Researcher: A phenylalanine sits on an exposed strand in the middle of this site. The target is the ATP-dependent DNA helicase RecQ zinc-binding domain-containing protein from Rhizophagus irregularis.

Its sequence is: MQYYSWAGDEEALPCEKCDNCLHRQSHCPIIQDARQDALYMLRVIDAVTNYMKNNNENTTRDDIVQVFCRSKNASVIKKNLNHLDIYKENYNRILKRQEEVAYLLENLVIRDLVEVKFKLSKPTPTSQITCNLIYIGVTENAVERANIGSWIYSVRSRQK

The starting minibinder, 67 residues long, is: MEFFEQIFNEEELLEFLKELPKEGNPDAATVEVREDDRWVEVSLSISELLRRLHRNKTIIFRLKARQ

Backbone model:
Amino acid sequence: MQYYSWAGDEEALPCEKCDNCLHRQSHCPIIQDARQDALYMLRVIDAVTNYMKNNNENTTRDDIVQVFCRSKNASVIKKNLNHLDIYKENYNRILKRQEEVAYLLENLVIRDLVEVKFKLSKPTPTSQITCNLIYIGVTENAVERANIGSWIYSVRSRQK
Amino acid sequence: MEFFEQIFNEEELLEFLKELPKEGNPDAATVEVREDDRWVEVSLSISELLRRLHRNKTIIFRLKARQ
Repeated sequence: MQYYSWAGDEEALPCEKCDNCLHRQSHCPIIQDARQDALYMLRVIDAVTNYMKNNNENTTRDDIVQVFCRSKNASVIKKNLNHLDIYKENYNRILKRQEEVAYLLENLVIRDLVEVKFKLSKPTPTSQITCNLIYIGVTENAVERANIGSWIYSVRSRQK
Repeated sequence: MEFFEQIFNEEELLEFLKELPKEGNPDAATVEVREDDRWVEVSLSISELLRRLHRNKTIIFRLKARQ
């Protein structure tokens, strides 16, 4: 695996799963088709980014994730994101965990289905620089491209 | 370099990061990111930055002197 874990991941121990249906391993890959979640997230991103642009505000990761998950926290309410039509839909998402949702969002960006930019801030001349993502919107033909793509998702080996 | 806040696309970001050693510390050679209580050296690739930003929302980084 060329993508390494960054955060002291000593639990990234791959082993071939599903080929050993008689085993009692504590780790087995779970195969999920996330196509419907991908299509739904594209709709969420489109609705949220258009709304935030009309308010001259940048869209953050939390804005997208909280609407996708229909969170009821103070941030959603303060930004009136709970008033969006898409927030009011009863979509039953396949990916339930925050890590899976973040992975899906990352995948949409890497596949050029969602455009992002990088916001850098340096508060003093000698200080650290912070970087955050700003989500610009859904790219041209993203829904069409997502419909013909593969969204087979598997959780590899170790989970904490 | 003074206080700033700027928004970059991918190409602009990579070019900006290459120039940071010249503006703040001309001998700086590497970029490190803050993970928990330590600094971790990373390669400057867009895919690596995107992965970290999706997991942590915010990255804090600094320039480290090469020598």

How do they meet?

Modeller: That phenylalanine is target F118. The binder's first strand pairs with the target's backbone at F118 and L120, its fourth strand pairs at target I129 and C131, and its second helix lies against target E106 and V109. These structures, and every verdict on whether binding rises, falls or holds, are computed rather than measured. Each variant is compared with the reference, the best design so far.

Researcher: Say what E5S with Q6M does to the interaction.

Modeller: The pair is predicted to tighten it and becomes the reference. Serine gives up a salt bridge to target K119, while methionine keeps the backbone hydrogen bond to target L120. These contacts don't explain the gain.

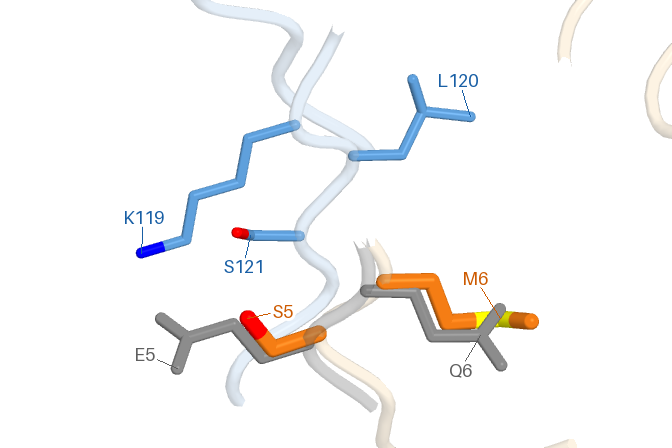
E5S and Q6M beside target K119, L120 and S121, with old side chains gray, new ones orange and target residues blue. The close-ups each come from a single predicted structure, whose polar contacts are dashed; the text goes by what most predictions agree on, which may be fewer bonds.

Researcher: In which direction do F8L and H54L push binding?

Modeller: Predicted binding stays about level, so neither is kept. L8 preserves the backbone bond to target F118 and the contact with L120. L54 loses hydrogen bonds to target R61 and Y135 but reaches I110 and L133, so nonpolar contact may compensate.

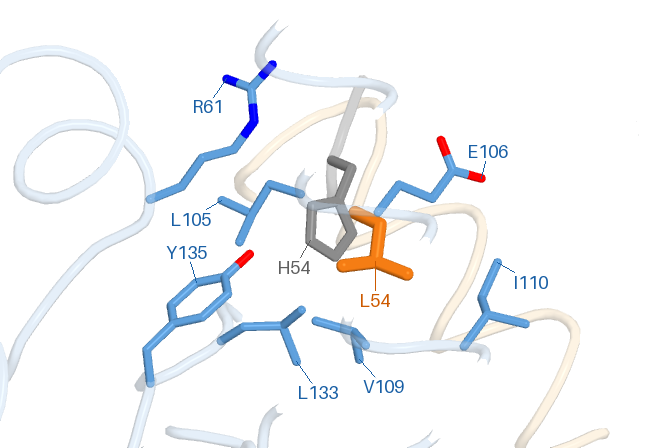
H54L among target R61, E106, V109, I110, L133 and Y135.

Researcher: Would F4S, N9V, T58W and I60T together mature affinity?

Modeller: No, predicted affinity erodes severely, and the variant cannot be placed reliably. In the reference, F4 lies against target L120 and I129, N9 grazes K117 and F118, T58 hydrogen-bonds to N132, and I60 meets Q128. Disturbing both paired strands' surroundings may be too much, but no mutation can be singled out.

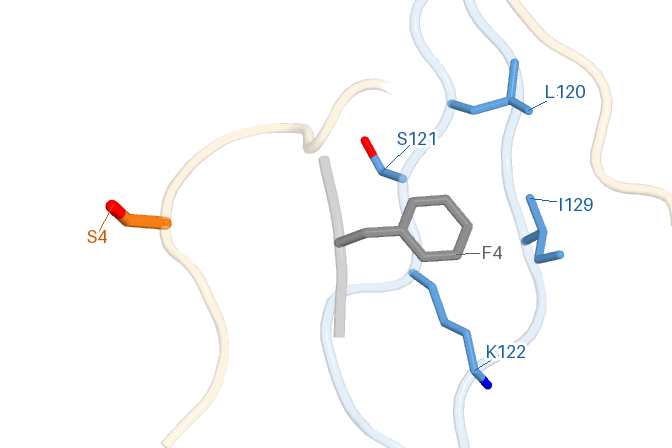
F4S laid onto the earlier design's pose, near target L120, K122 and I129.

Researcher: So if I introduce F8L, E10K, D27K and I59L, does binding go down?

Modeller: No, it is predicted to go up, and all four enter the reference. K10 still touches target F118 and adds a salt bridge to D112, an acid better suited to lysine than glutamate. L8 and L59 keep their backbone bonds, and position 27 has no lasting target contact. The bridge is a plausible contributor, though it isn't isolated.

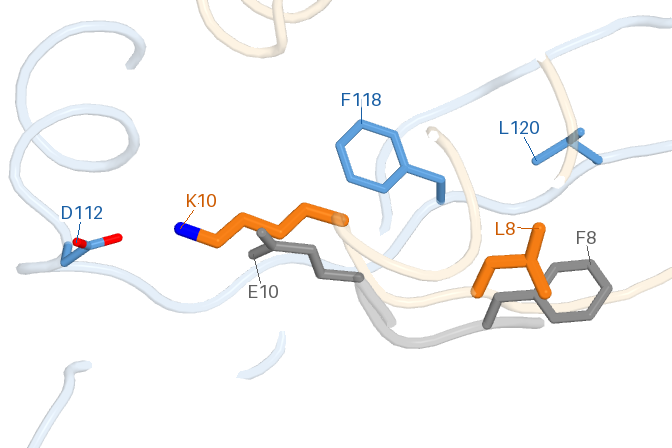
F8L and E10K with target D112, F118 and L120.

Researcher: What do R55L and T58N do to the interaction?

Modeller: They loosen it in the prediction, so both are dropped. Position 55 loses a glancing contact with target R61. N58 still touches target N132 but lacks threonine's hydrogen bond to it, and binder K57 loses its bond there too. This loop may fit threonine's short, branched shape better.

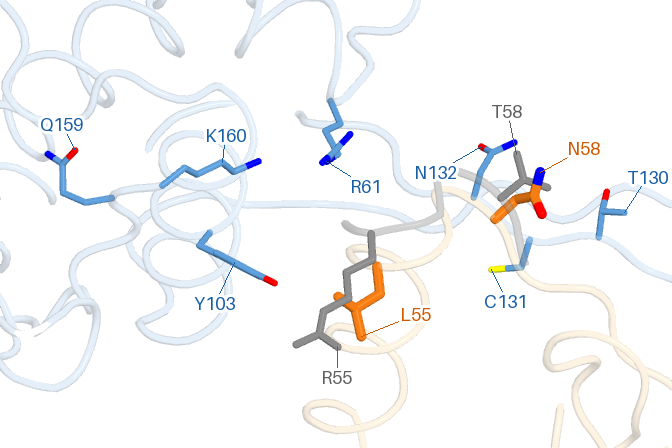
T58N and R55L near target R61, T130 and N132.

Researcher: Which way do L8G and R51E push binding?

Modeller: Downward, as modelled. Glycine keeps the backbone bond to target F118 but has no side chain to cover L120, and it generally makes strands more flexible. R51E replaces a salt bridge to target E106 with a like charge that hardly reaches it. Either could account for the decline.

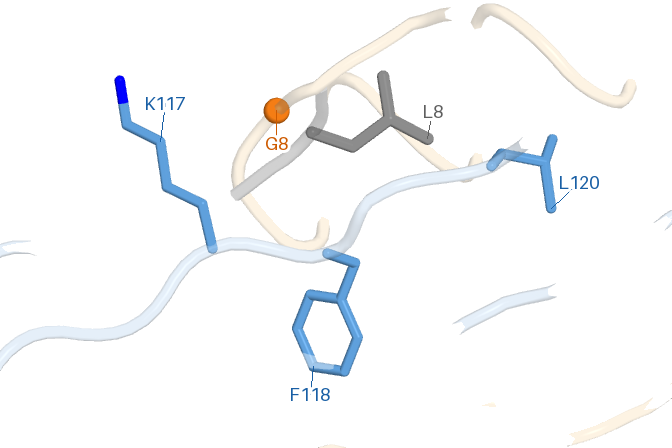
L8G beside target K117, F118 and L120.

Researcher: Would F3V with K10I count as affinity-maturing?

Modeller: No, computed affinity stays roughly flat, and the reference stands. V3 still rests on the target loop at T124 and P125. I10 keeps contact with target F118 but loses the D112 salt bridge, which suggests that the bridge is dispensable.

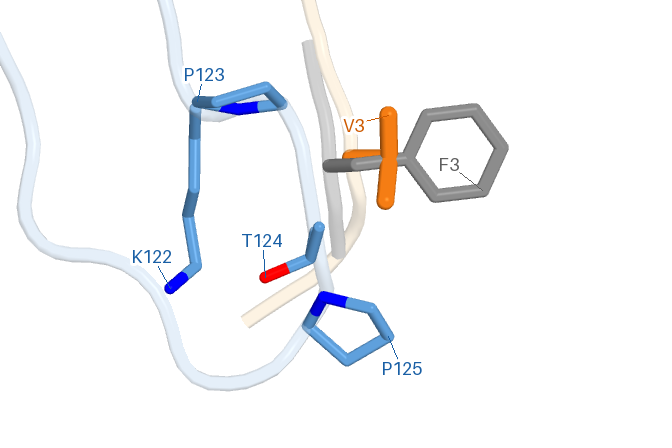
F3V against target P123, T124 and P125.

Researcher: If I introduce S5H and K57G, does binding drop?

Modeller: No, it is expected to hold steady, and neither is adopted. H5 leans on target S121, which serine only brushed. G57 gives up the salt bridge to target D62 and the backbone bond to N132. Either those add little or the histidine offsets their loss.

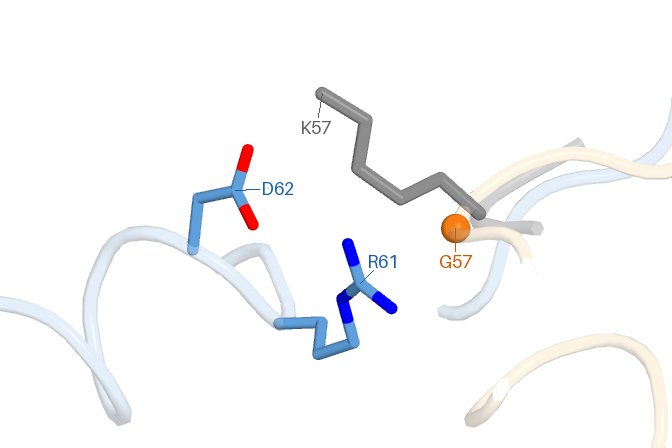
K57G beside target R61 and D62.

Researcher: Say what R55K with L59N does to the interaction.

Modeller: It loosens the predicted interaction greatly, leaving no trustworthy bound arrangement. R55 only skimmed target R61, whereas L59 paired with the backbone of target C131. Lysine is a conservative replacement, so I suspect the asparagine, which is polar and a poor strand former, but that is an inference.

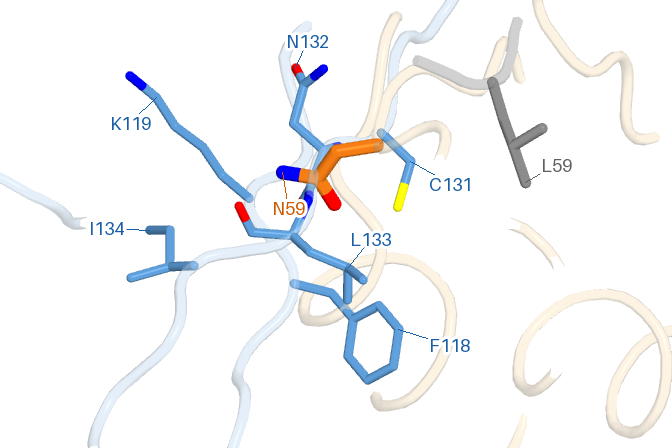
L59N laid onto the earlier design's pose, near target F118, C131 and L133.

Researcher: In which direction do L8F and H54I move binding?

Modeller: Downward, by prediction. F8 makes the same contacts as leucine. I54 gains target L133 but loses the hydrogen bond to Y135, and binder K10's salt bridge goes too. Both bonds were lost earlier without evident cost, so isoleucine's branching, awkward in a helix, or the return to F8 may matter more.

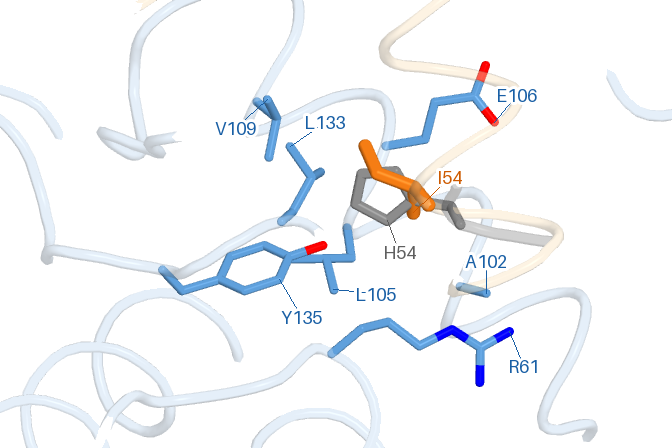
H54I among target R61, L105, V109, L133 and Y135.

Researcher: Would L20I with I60D be an affinity-maturing change?

Modeller: No, it erodes modelled affinity. I20 no longer holds contact with target I129. D60 stays against target Q128 and adds a hydrogen bond to T130, but binder K57 and T58 lose theirs to target N132. The new bond apparently cannot repay those losses.

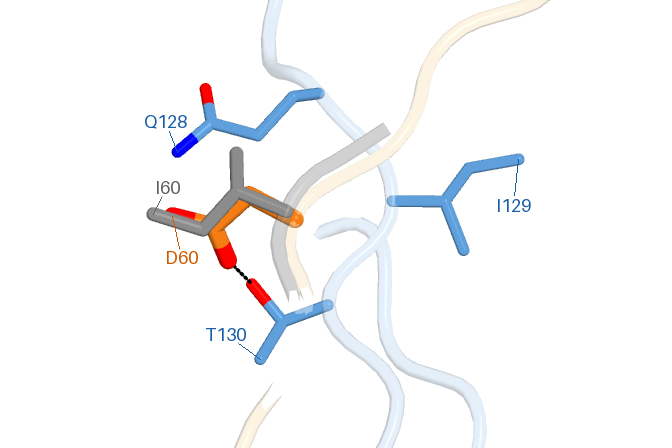
I60D beside target Q128, I129 and T130.

Researcher: So with M6V and R55W, does binding go down?

Modeller: No, predicted binding holds, and the reference is unchanged. V6 keeps the backbone bond to target L120. Where arginine had little contact, W55 spreads over target E99, A102, Y103 and E106, hydrogen-bonding to the last. Binder H54 meanwhile slips off target V109, so gains and losses may cancel.

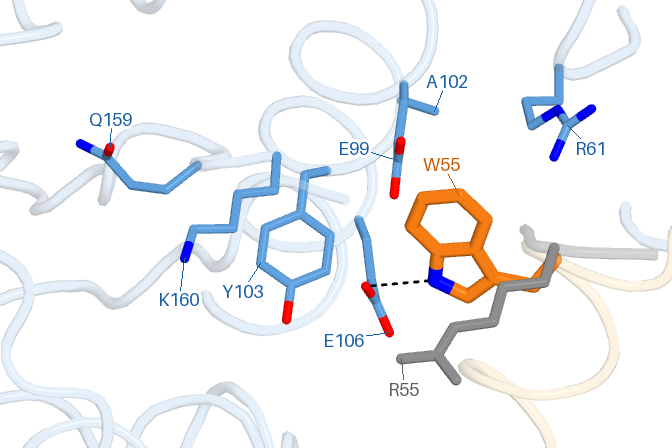
R55W with target E99, A102, Y103 and E106.

Researcher: What do L53S and R55M do to the interaction?

Modeller: They are predicted to loosen it. L53 nestles among target F118, C131, N132 and L133, while serine reaches only L133. M55 loses a faint contact with target R61. Leaving a largely hydrophobic patch underfilled seems the likelier cause.

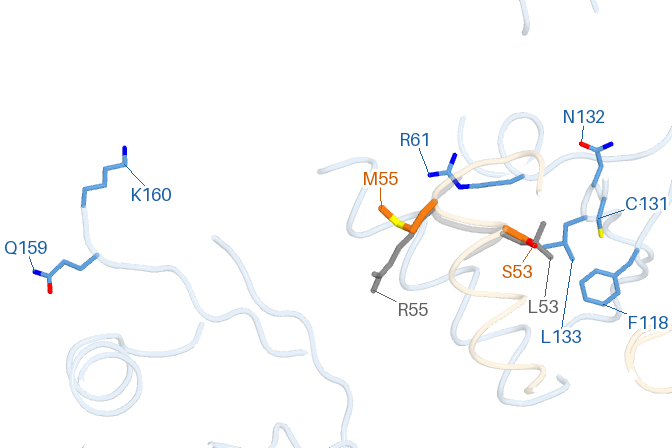
L53S and R55M with target R61, F118, C131 and L133.

Researcher: Where do F4R and R55G push binding?

Modeller: Nowhere notable in the prediction, so neither is kept. R4 retains the backbone bond to target K122 but loses the ring's contacts with L120, S121 and I129. Binder F3 moves over to cover them, which probably compensates. G55 has no steady contact, but arginine had little to lose.

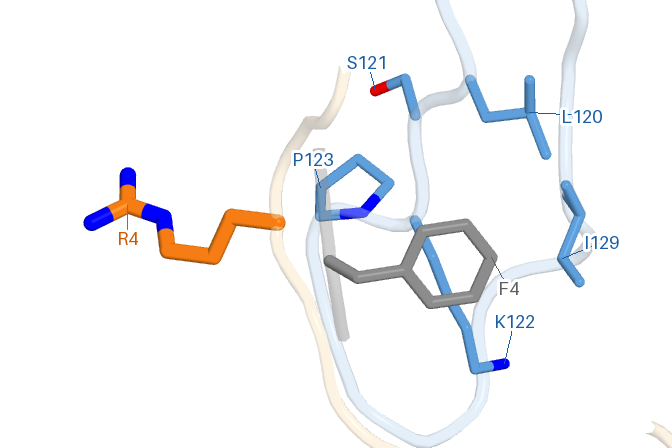
F4R near target L120, S121, K122 and I129.

Researcher: Would M1V, F4R, L8W and W39L mature affinity?

Modeller: No, expected affinity falls sharply. Position 1 remains peripheral, W8 keeps leucine's contacts, and L39 loses target Q128. R4 again keeps only its backbone bond, but this time binder F3 doesn't fill the vacancy. That uncovered patch may contribute, as may tryptophan's bulk at position 8.

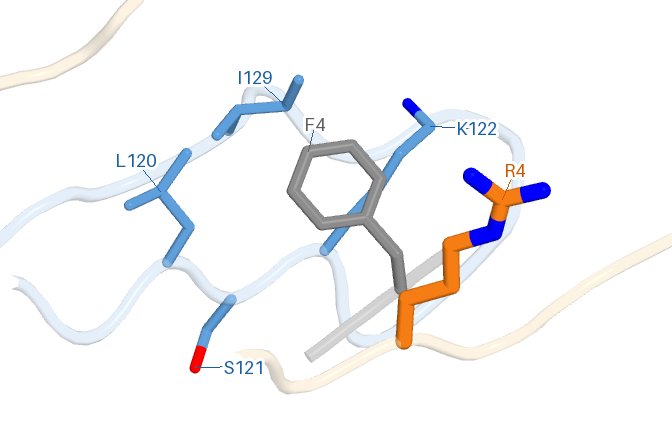
F4R with target L120, S121, K122 and I129.

Researcher: If I introduce L13Y and L59Y, does binding go down?

Modeller: Yes, predicted binding drops steeply. Y13 still meets target F118 and L120, Y59 keeps its backbone bond, and both add side-chain contact with target C131. However, binder L53 and K57 lose contacts with target N132. Two large rings with polar tips may crowd a space that suited leucines.

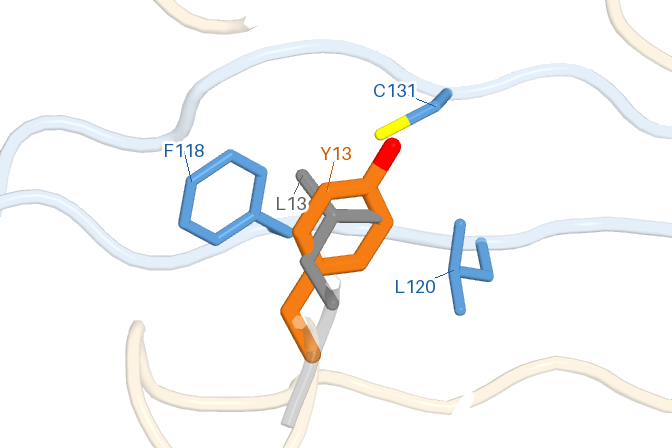
L13Y against target F118, L120 and C131.

Researcher: Say what F4H with K18R does to the interaction.

Modeller: It tightens the modelled interaction, and the variant becomes the reference. H4 keeps the backbone bond to target K122, touches P123 and hydrogen-bonds to its backbone. Binder F3 takes over target L120, S121 and I129. Position 18 has no steady contact before or after, so histidine is the likelier contributor, though it isn't tested alone.

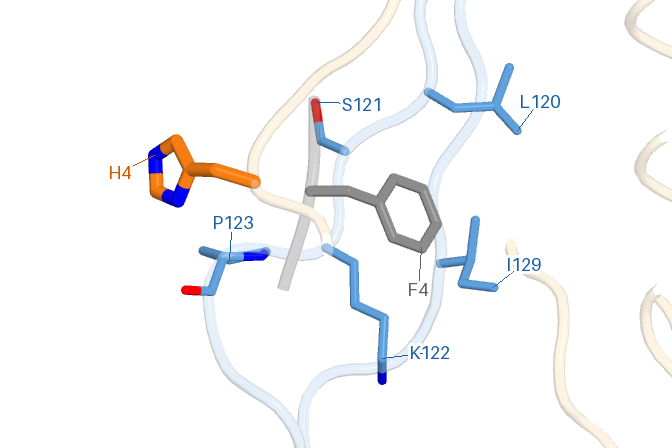
F4H beside target L120, K122, P123 and I129.

Researcher: Which design comes out best overall?

Modeller: That one, carrying F4H, E5S, Q6M, F8L, E10K, K18R, D27K and I59L. It is predicted to bind far better than the start, with a confidently modelled interface.

Its sequence is: MEFHSMILNKEELLEFLRELPKEGNPKAATVEVREDDRWVEVSLSISELLRRLHRNKTLIFRLKARQ

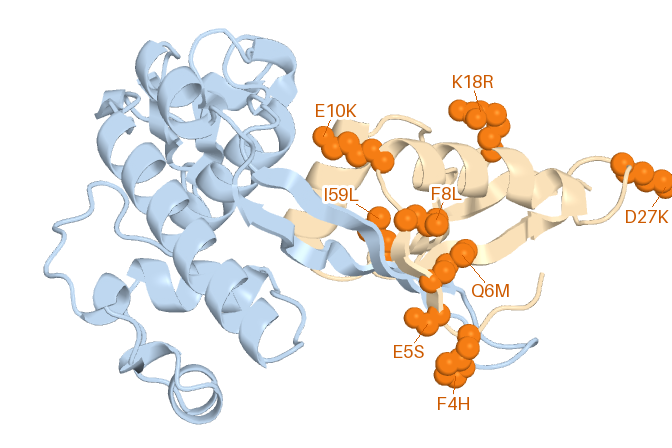
The whole final complex, with the target pale blue, the binder pale orange and side chains that differ from the start as orange spheres.

Researcher: What does this target want from a binder?

Modeller: The predictions favor backbone pairing on both sides of a hydrophobic patch. Binder positions 4, 6 and 8 pair with target K122, L120 and F118, while 59 and 61 pair with target C131 and I129. Leucines suit binder positions 8, 13, 20, 53 and 59, and the unmutated L50 also covers target F118. An aromatic ring from binder position 3 or 4 appears useful over target L120 and I129, and with F3 there, H4 can bond to the target's loop.

Around the rim, they favor keeping binder T58 against target N132, R51 near target E106, and histidine, or possibly leucine, at 54. Binder positions 10, 55 and 57 look more permissive.

Since mutations came in groups, the cautions are inferences: avoid glycine at 8, small polar residues at 53 or 59, tyrosines together at 13 and 59, and acids at 51 or 60. Extra contacts alone don't ensure better predicted binding, and side chains that fit without disturbing their neighbors seem the safer choice.